# Reading an antibody interface: variants against Homeodomain-only protein

Our target is Homeodomain-only protein, from Archelosauria.

Here is its sequence: MATEKSVTPTEEQLEILEYNFCKVNKHPDPTTLCLIAAETGLSEEQTLKWFKQRLAEWRKSEGLPSECGSVRD

And here is our starting antibody Fv, with VH and VL each numbered sequentially: VH: QVQLVQSGAEVKKPGASVKVSCKASGYTSTSVVMNWMRQAPGQGLEWMGWIYLATGFTKYADKFQGRVTFTLDTSISTAYMELSRLRSDDTAVYYCARDSLKVGVPAYWGQGTLVTVSS VL: DVVMTQSPLSLPVTLGQPASISCRSSQSLLYMGYYNDLHWYLQKPGQSPQLLIYKASNRFSGVPDRFSGSGSGTDFTLKISRVEAEDVGVYYCMQNNQIPYTFGQGTKLEIK

Backbone model:
Amino acid sequence: MATEKSVTPTEEQLEILEYNFCKVNKHPDPTTLCLIAAETGLSEEQTLKWFKQRLAEWRKSEGLPSECGSVRD
Amino acid sequence: QVQLVQSGAEVKKPGASVKVSCKASGYTSTSVVMNWMRQAPGQGLEWMGWIYLATGFTKYADKFQGRVTFTLDTSISTAYMELSRLRSDDTAVYYCARDSLKVGVPAYWGQGTLVTVSS
Amino acid sequence: DVVMTQSPLSLPVTLGQPASISCRSSQSLLYMGYYNDLHWYLQKPGQSPQLLIYKASNRFSGVPDRFSGSGSGTDFTLKISRVEAEDVGVYYCMQNNQIPYTFGQGTKLEIK
């Protein structure tokens, strides 16, 4: 688990990650994470880490966020 | 180029169901949604919901909840919309529309399927 | 539901002249303080809608640069700098900030 170094996603990988975070689900289940990881070429661990960090960033910016929740449900 | 081809026009009686297909071709990502919209004759566009192409997870507009079902057959790259208990005000052109990952909105639209509901 | 209100609903324009279409939302479409979930579509006669502008101001691939979008929050504008015959059709604004996604009533652009 701790053997994999932090990797900055490419622009193409970020497009997939951001779309899914913003428009589909901020808390994807393991099946969804696996499919996103497969499409991006990231590991499931890297993908989960990205979503957790991105959610933390979103919560931190609560004074500025749009209402992504409408596409999450 | 992404292309969406829908099934042909349908004529239905009130109380029946209709199932419209939408076949995707060309290079496409599965981590996007397929939207379904409709447009009554001479009127504007109405969003019915979407299906997430990776998992089949769905969101329906409240107006259609309980009457509409979206499904996928991934083996033939086809999405389906089924609307039940049809009534005359369901007469419309029905569109599938796939999101573009880059822009985050419906960017690729099918040609539309006219469904006419009359007695 | 987010209500999208367009004006005008009918827009006769002389070829080569500018056109402007307004769209107002019942609540802010600003996502995370950075961009707006407001998009513009054109439905030409007998055709499916086509995406013109996404996130208020970005032209979609293949859209001529005579089309431009502006605005933020609740007030948005689509402009055509010089109307051409191929621009005839119904223009819709659309929001995907909240489910259900909603469209404006449409603005029918005609050459007079």

Every structure and every change in binding we discuss is a computer prediction, with nothing measured at the bench.

## Trial 1

With VH Leu101→Gly / VL Ile99→Val installed, we have what is predicted to be an inferior binder. VH Leu101, in CDR-H3, rests against target Ile16 and Tyr19, while VL Ile99, in CDR-L3, has no consistent partner. The mutant cannot be placed reliably on the target, so we have no new contacts to read. Glycine plausibly removes hydrophobic contact and loosens the loop, but we cannot separate the two mutations. The starting design remains our best so far, the incumbent.

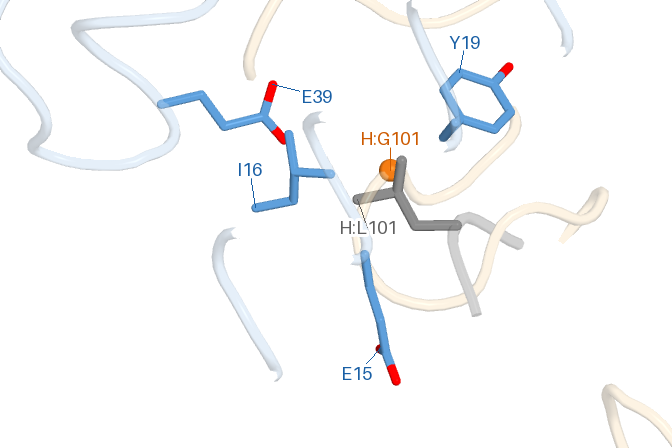
VH Leu101→Gly, with the old side chain in gray, the new residue in orange, and target Glu15, Ile16, Tyr19 and Glu39 in blue. In every panel, a dashed line is a polar contact in that particular model; a bond that most other predictions lack is treated as absent in the text.

## Trial 2

Judged against the incumbent, VH Ser31→Val / VH Leu101→Pro confers greatly improved predicted binding. In CDR-H1, VH Ser31 makes a hydrogen bond to target Glu39 and a backbone hydrogen bond to target Asn20. Valine keeps the backbone bond and trades the other for packing against Leu35, Ile36 and Glu39, a largely hydrophobic patch on a target helix.

Over in CDR-H3, proline covers target Ile16 and Tyr19 as leucine did, and its ring may stiffen the loop. Either mutation could be responsible, and we carry both forward.

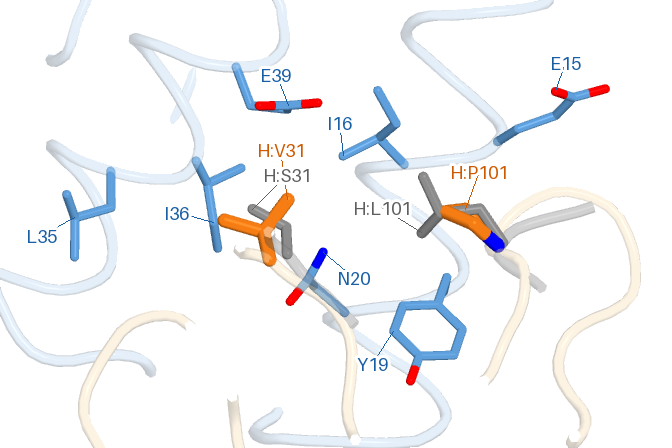
VH Ser31→Val / VH Leu101→Pro, with target Ile16, Tyr19, Asn20, Leu35, Ile36 and Glu39.

## Trial 3

Here's the takeaway for VH Tyr52→Trp / VL Asp37→Leu: predicted binding deteriorates sharply. VH Tyr52, in CDR-H2, hydrogen-bonds to target Asn20 and lies against target Val24 and Thr32. VL Asp37, in CDR-L1, forms a salt bridge with target Lys23. Tryptophan is bulkier and lacks the hydroxyl, and leucine has no charge, so both sites could suffer. Without a dependable model of the mutant complex, that stays an inference. We keep neither.

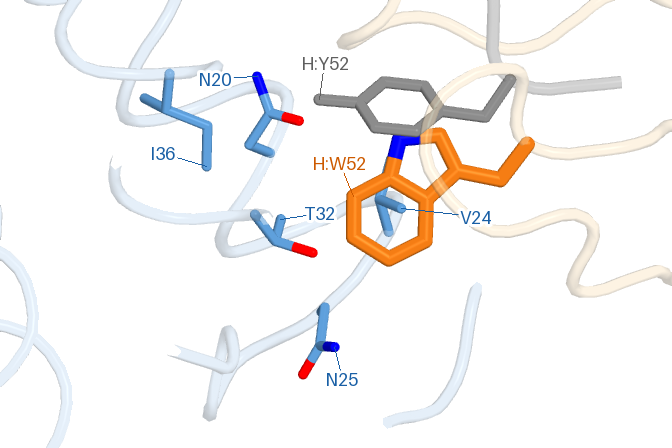
VH Tyr52→Trp, with target Asn20, Val24, Asn25, Thr32 and Ile36.

## Trial 4

Grafting VH Ser100→Pro onto the incumbent leaves its modelled grip about the same. This CDR-H3 serine only grazes target Tyr19, and proline makes no lasting contact. There seems to be little here to lose, and we stay with serine.

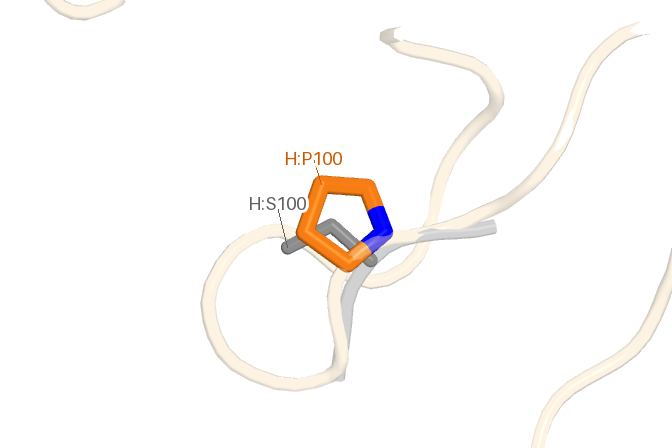
VH Ser100→Pro, with no target residue near enough to draw.

## Trial 5

VH Trp50→Phe leaves the binder's predicted hold looser than the incumbent's. The tryptophan, in CDR-H2, sits against target Val24. Phenylalanine gives up that contact and just brushes target Lys23, and the antibody shifts on the target. The smaller ring probably cannot fill the same space, so tryptophan stays.

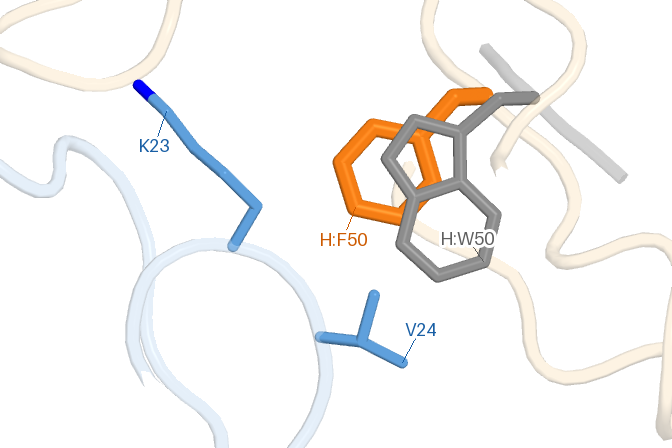
VH Trp50→Phe, beside target Lys23 and Val24.

## Trial 6

With VH Val105→Ser in place, we expect a superior binder. Notice that neither residue at this CDR-H3 position holds a contact with the target. The gains appear in CDR-H2, where VH Tyr52 now packs against target Asn20 and VH Ala54 against target Leu35. The effect looks indirect, and the contacts do not tell us how it arises. Serine joins the incumbent.

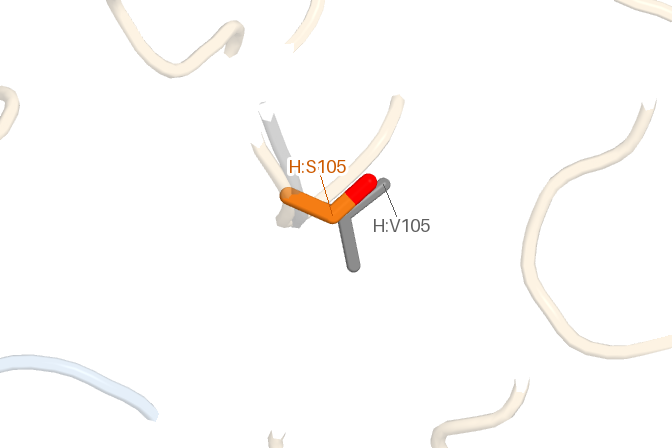
VH Val105→Ser, with no target residue within drawing range.

## Trial 7

Set against the new incumbent, VH Val31→Phe / VL Tyr35→Leu gives greatly diminished computed binding. VH Phe31 keeps valine's partners, but three other contacts go: VH Tyr52 with target Thr32, VH Ala54 with target Leu35, and VH Pro101 with target Ile16. Perhaps the large ring props the surfaces apart. In CDR-L1, leucine also loses the tyrosine's faint touch on target Cys22, so the blame may be shared. Both mutations are dropped.

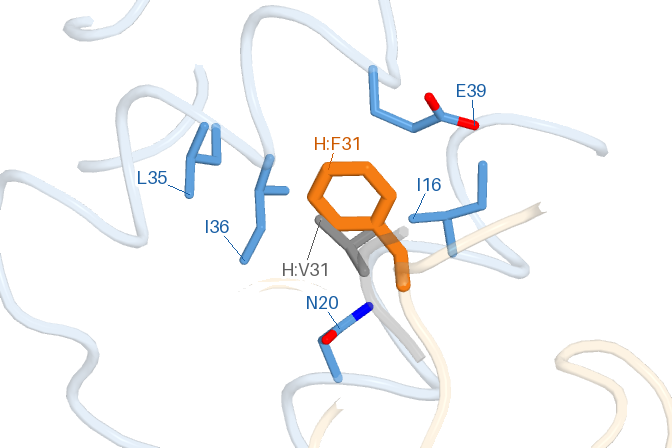
VH Val31→Phe, with target Ile16, Asn20, Leu35, Ile36 and Glu39.

## Trial 8

The takeaway for VH Ser29→Arg / VH Pro101→Ala is that predicted binding holds roughly steady. In CDR-H1, arginine replaces serine's hydrogen bond to target Glu39 with a salt bridge, and leans on that glutamate and on target Ile16. VH Ala101 still meets target Ile16 and Tyr19. Both mutations might be neutral, or a gain might cancel a loss. The incumbent stands.

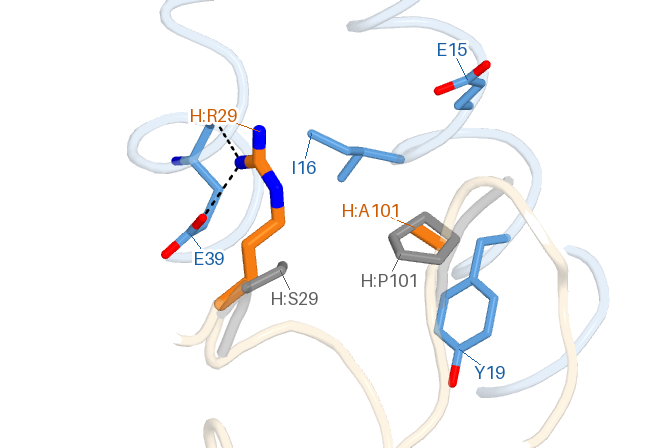
VH Ser29→Arg / VH Pro101→Ala, with target Glu15, Ile16, Tyr19 and Glu39.

## Trial 9

Putting VH Val32→Phe into the incumbent loosens its predicted grip. Both side chains at this CDR-H1 position contact target Tyr19, but in the mutant VH Ala54 comes away from target Leu35. The ring finds no additional partner, and its bulk may disturb the fit around it. We retain valine.

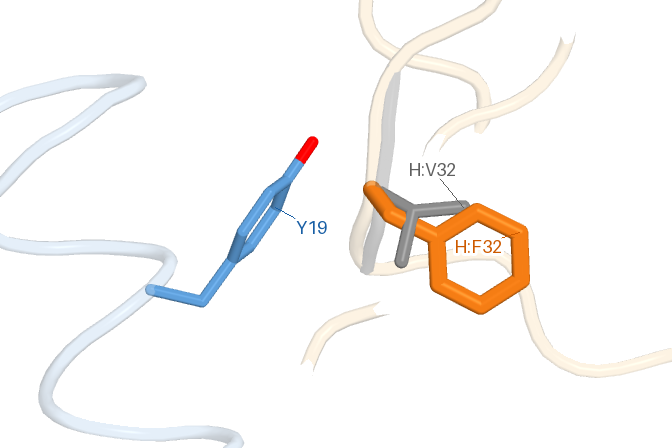
VH Val32→Phe, next to target Tyr19.

## Trial 10

VL Tyr31→Phe leaves the modelled hold much as it was. This CDR-L1 ring stays against target Cys22 and now also reaches target Trp58, while VH Ala54 loses target Leu35. So the hydroxyl appears dispensable, and losing that alanine contact does not always bring a penalty. We continue with tyrosine.

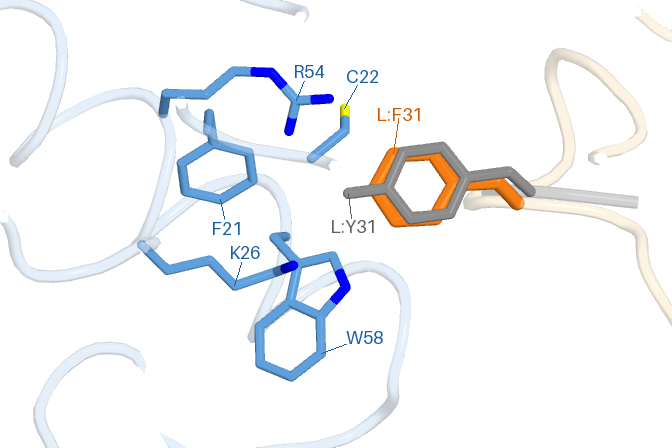
VL Tyr31→Phe, with target Phe21, Cys22, Lys26, Arg54 and Trp58.

## Trial 11

With VH Thr30→Tyr / VH Ala54→Asp installed, the binder is predicted to be far inferior. VH position 30, in CDR-H1, skims target Glu39 either way. VH Asp54 still meets target Leu35, but now we have a charge beside a hydrophobic side chain, where shedding water is costly. That is a likely cause, though it is not tested alone. Farther off, VH Trp50 loses target Val24 and VL Met32 loses target Arg54. We discard the pair.

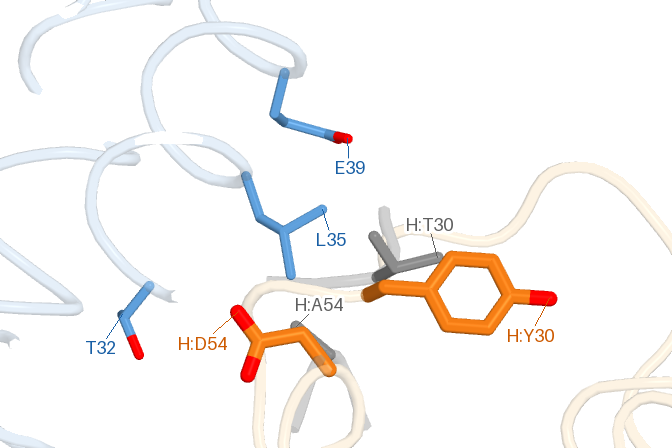
VH Thr30→Tyr / VH Ala54→Asp, with target Thr32, Leu35 and Glu39.

## Trial 12

Compared with the incumbent, VL Asp37→Tyr confers essentially no change in predicted binding. The salt bridge to target Lys23 gives way to a ring lying against that lysine. Meanwhile, VL Tyr31 gains a hydrogen bond to target Lys26, and VL Tyr35 both hydrogen-bonds to and packs against target Glu18. These additions may make up for the lost charge pair. Aspartate stays.

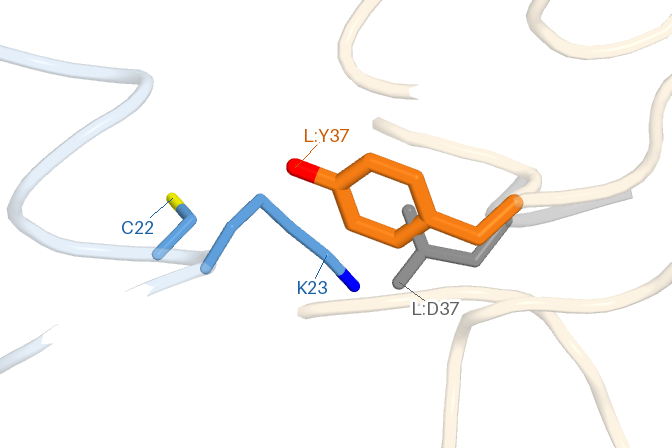
VL Asp37→Tyr, beside target Cys22 and Lys23.

## Trial 13

For VH Val32→Leu / VH Lys102→Glu, the message is that computed binding falls steeply. VH Val32 contacts target Tyr19, and VH Lys102, in CDR-H3, contacts target Glu15; neither replacement keeps a stable partner. The antibody shifts, and its CDR-H2 packing against target Asn20 and Leu35 goes too. The new glutamate may be repelled by target Glu15, and leucine may be too large, as phenylalanine seemed to be. Neither goes forward.

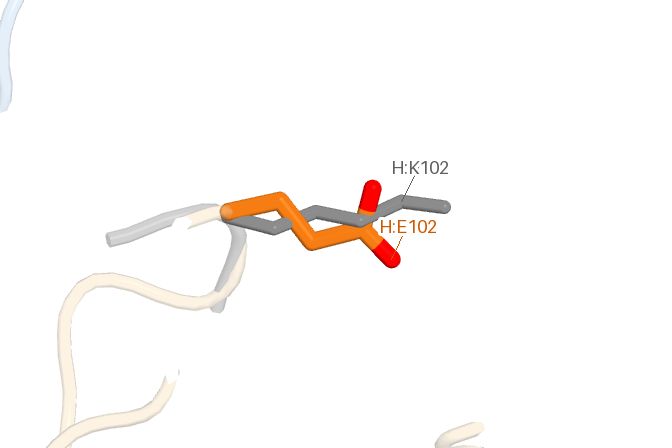
VH Lys102→Glu, with the old binder laid onto the new pose and no target residue close enough to draw.

## Trial 14

Grafting VH Trp50→Ile onto the incumbent weakens its expected grip. Isoleucine fails to hold target Val24, and we also lose the packing of VH Tyr52 on target Asn20 and VH Ala54 on target Leu35. Put this beside the phenylalanine result, and hydrophobicity alone looks insufficient: the site seems to need tryptophan's reach. We keep it.

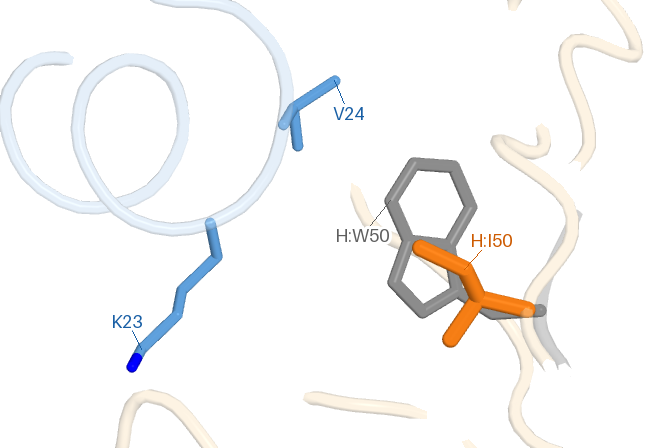
VH Trp50→Ile, beside target Lys23 and Val24.

## Trial 15

VH Thr30→His leaves the predicted hold about where the incumbent has it. Both residues make only glancing contact with target Glu39, as you might expect at a tolerant position on the rim. Threonine remains.

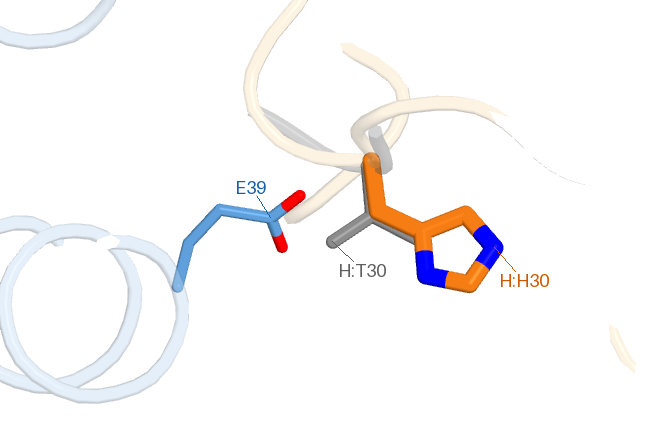
VH Thr30→His, near target Glu39.

## Trial 16

With VH Val31→Phe installed by itself, the prediction is a poorer binder. The backbone bond to target Asn20 survives, as does packing on target Leu35, Ile36 and Glu39. Yet once again VH Tyr52 loses target Thr32 and VH Ala54 loses target Leu35, which supports our idea that the ring crowds its neighbors. The drop is smaller than in trial 7, suggesting that VL Tyr35→Leu adds a cost there. Valine stays.

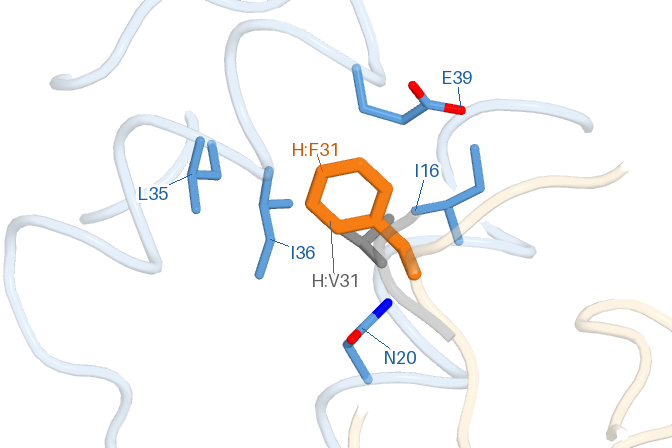
VH Val31→Phe, among target Ile16, Asn20, Leu35, Ile36 and Glu39.

## Trial 17

Judged against the incumbent, VH Phe57→Ile / VL Asn96→Asp brings no real change in modelled binding. In CDR-H2, isoleucine loses a marginal contact with target Val24. In CDR-L3, aspartate exchanges asparagine's hydrogen bonds to target Lys23 for a salt bridge.

That lysine also gains a salt bridge with VH Asp99 and a backbone hydrogen bond with VH Gly104, but loses its bridge to VL Asp37. Elsewhere, VH Lys59 pairs with target Asp73, while VH Trp50 and VH Tyr52 stop packing against target Val24 and Asn20, respectively. Gains and losses apparently balance, and the incumbent stands.

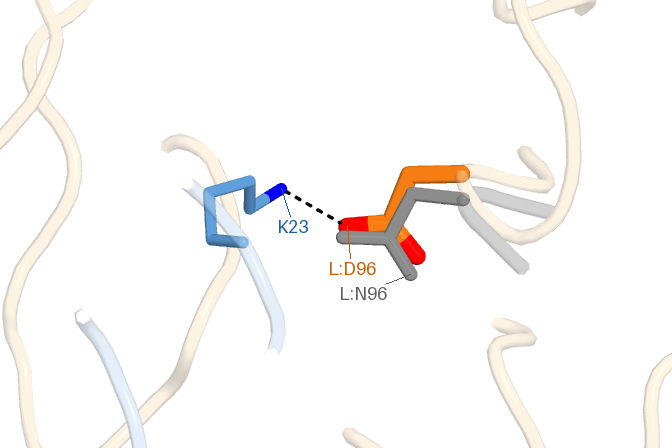
VL Asn96→Asp, beside target Lys23.

## What this target wants

Our best design overall carries VH Ser31→Val / VH Leu101→Pro / VH Val105→Ser. It is predicted to bind far better than the start, with a confidently modelled interface.

Here is its sequence: VH: QVQLVQSGAEVKKPGASVKVSCKASGYTSTVVVMNWMRQAPGQGLEWMGWIYLATGFTKYADKFQGRVTFTLDTSISTAYMELSRLRSDDTAVYYCARDSPKVGSPAYWGQGTLVTVSS VL: DVVMTQSPLSLPVTLGQPASISCRSSQSLLYMGYYNDLHWYLQKPGQSPQLLIYKASNRFSGVPDRFSGSGSGTDFTLKISRVEAEDVGVYYCMQNNQIPYTFGQGTKLEIK

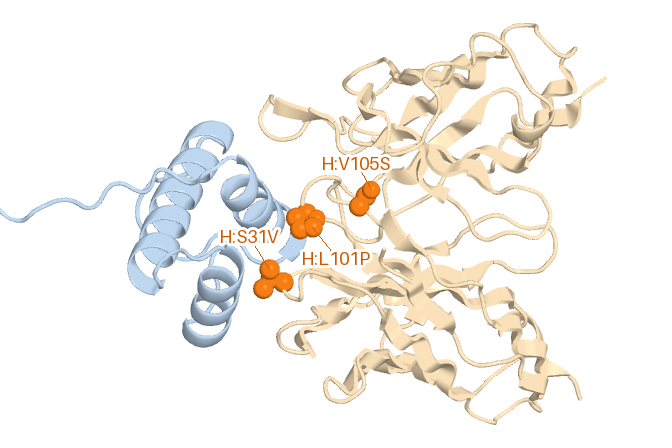
The whole final complex, with the target in pale blue, the binder in pale orange, and side chains that differ from the start as orange spheres.

So what do the predictions favor? Start at target Tyr19 and Asn20. The tyrosine is surrounded by VH Val32, Asp99 and Pro101, with hydrogen bonds to VH Asp99 and, through backbone, VH Val33. The asparagine bonds to VH Val31 and Tyr52. Here and on the neighboring target Ile16, Leu35 and Ile36, the predictions favor compact nonpolar residues: valine at VH 31 and 32 and, on evidence from paired mutations only, alanine at VH 54 and proline or perhaps alanine at VH 101.

At target Val24 they favor large aromatics, with tryptophan at VH 50 and probably tyrosine at VH 52. Away from the contact surface, they prefer serine to valine at VH 105.

The light chain looks more accommodating. Either tyrosine or phenylalanine at VL 31 covers target Cys22, while VL Met32 lies against target Arg54 and Trp58. Target Lys23, held by VL Asp37 and Asn96, accepts several arrangements of partners, and the variants with extra salt bridges show no net predicted gain.

Finally, the predictions argue against adding bulk at VH 31 or 32 and against shrinking VH Trp50. More tentatively, because these mutations come in pairs, they disfavor glycine at VH 101, leucine at VL 35, and a negative charge facing target Leu35 or Glu15.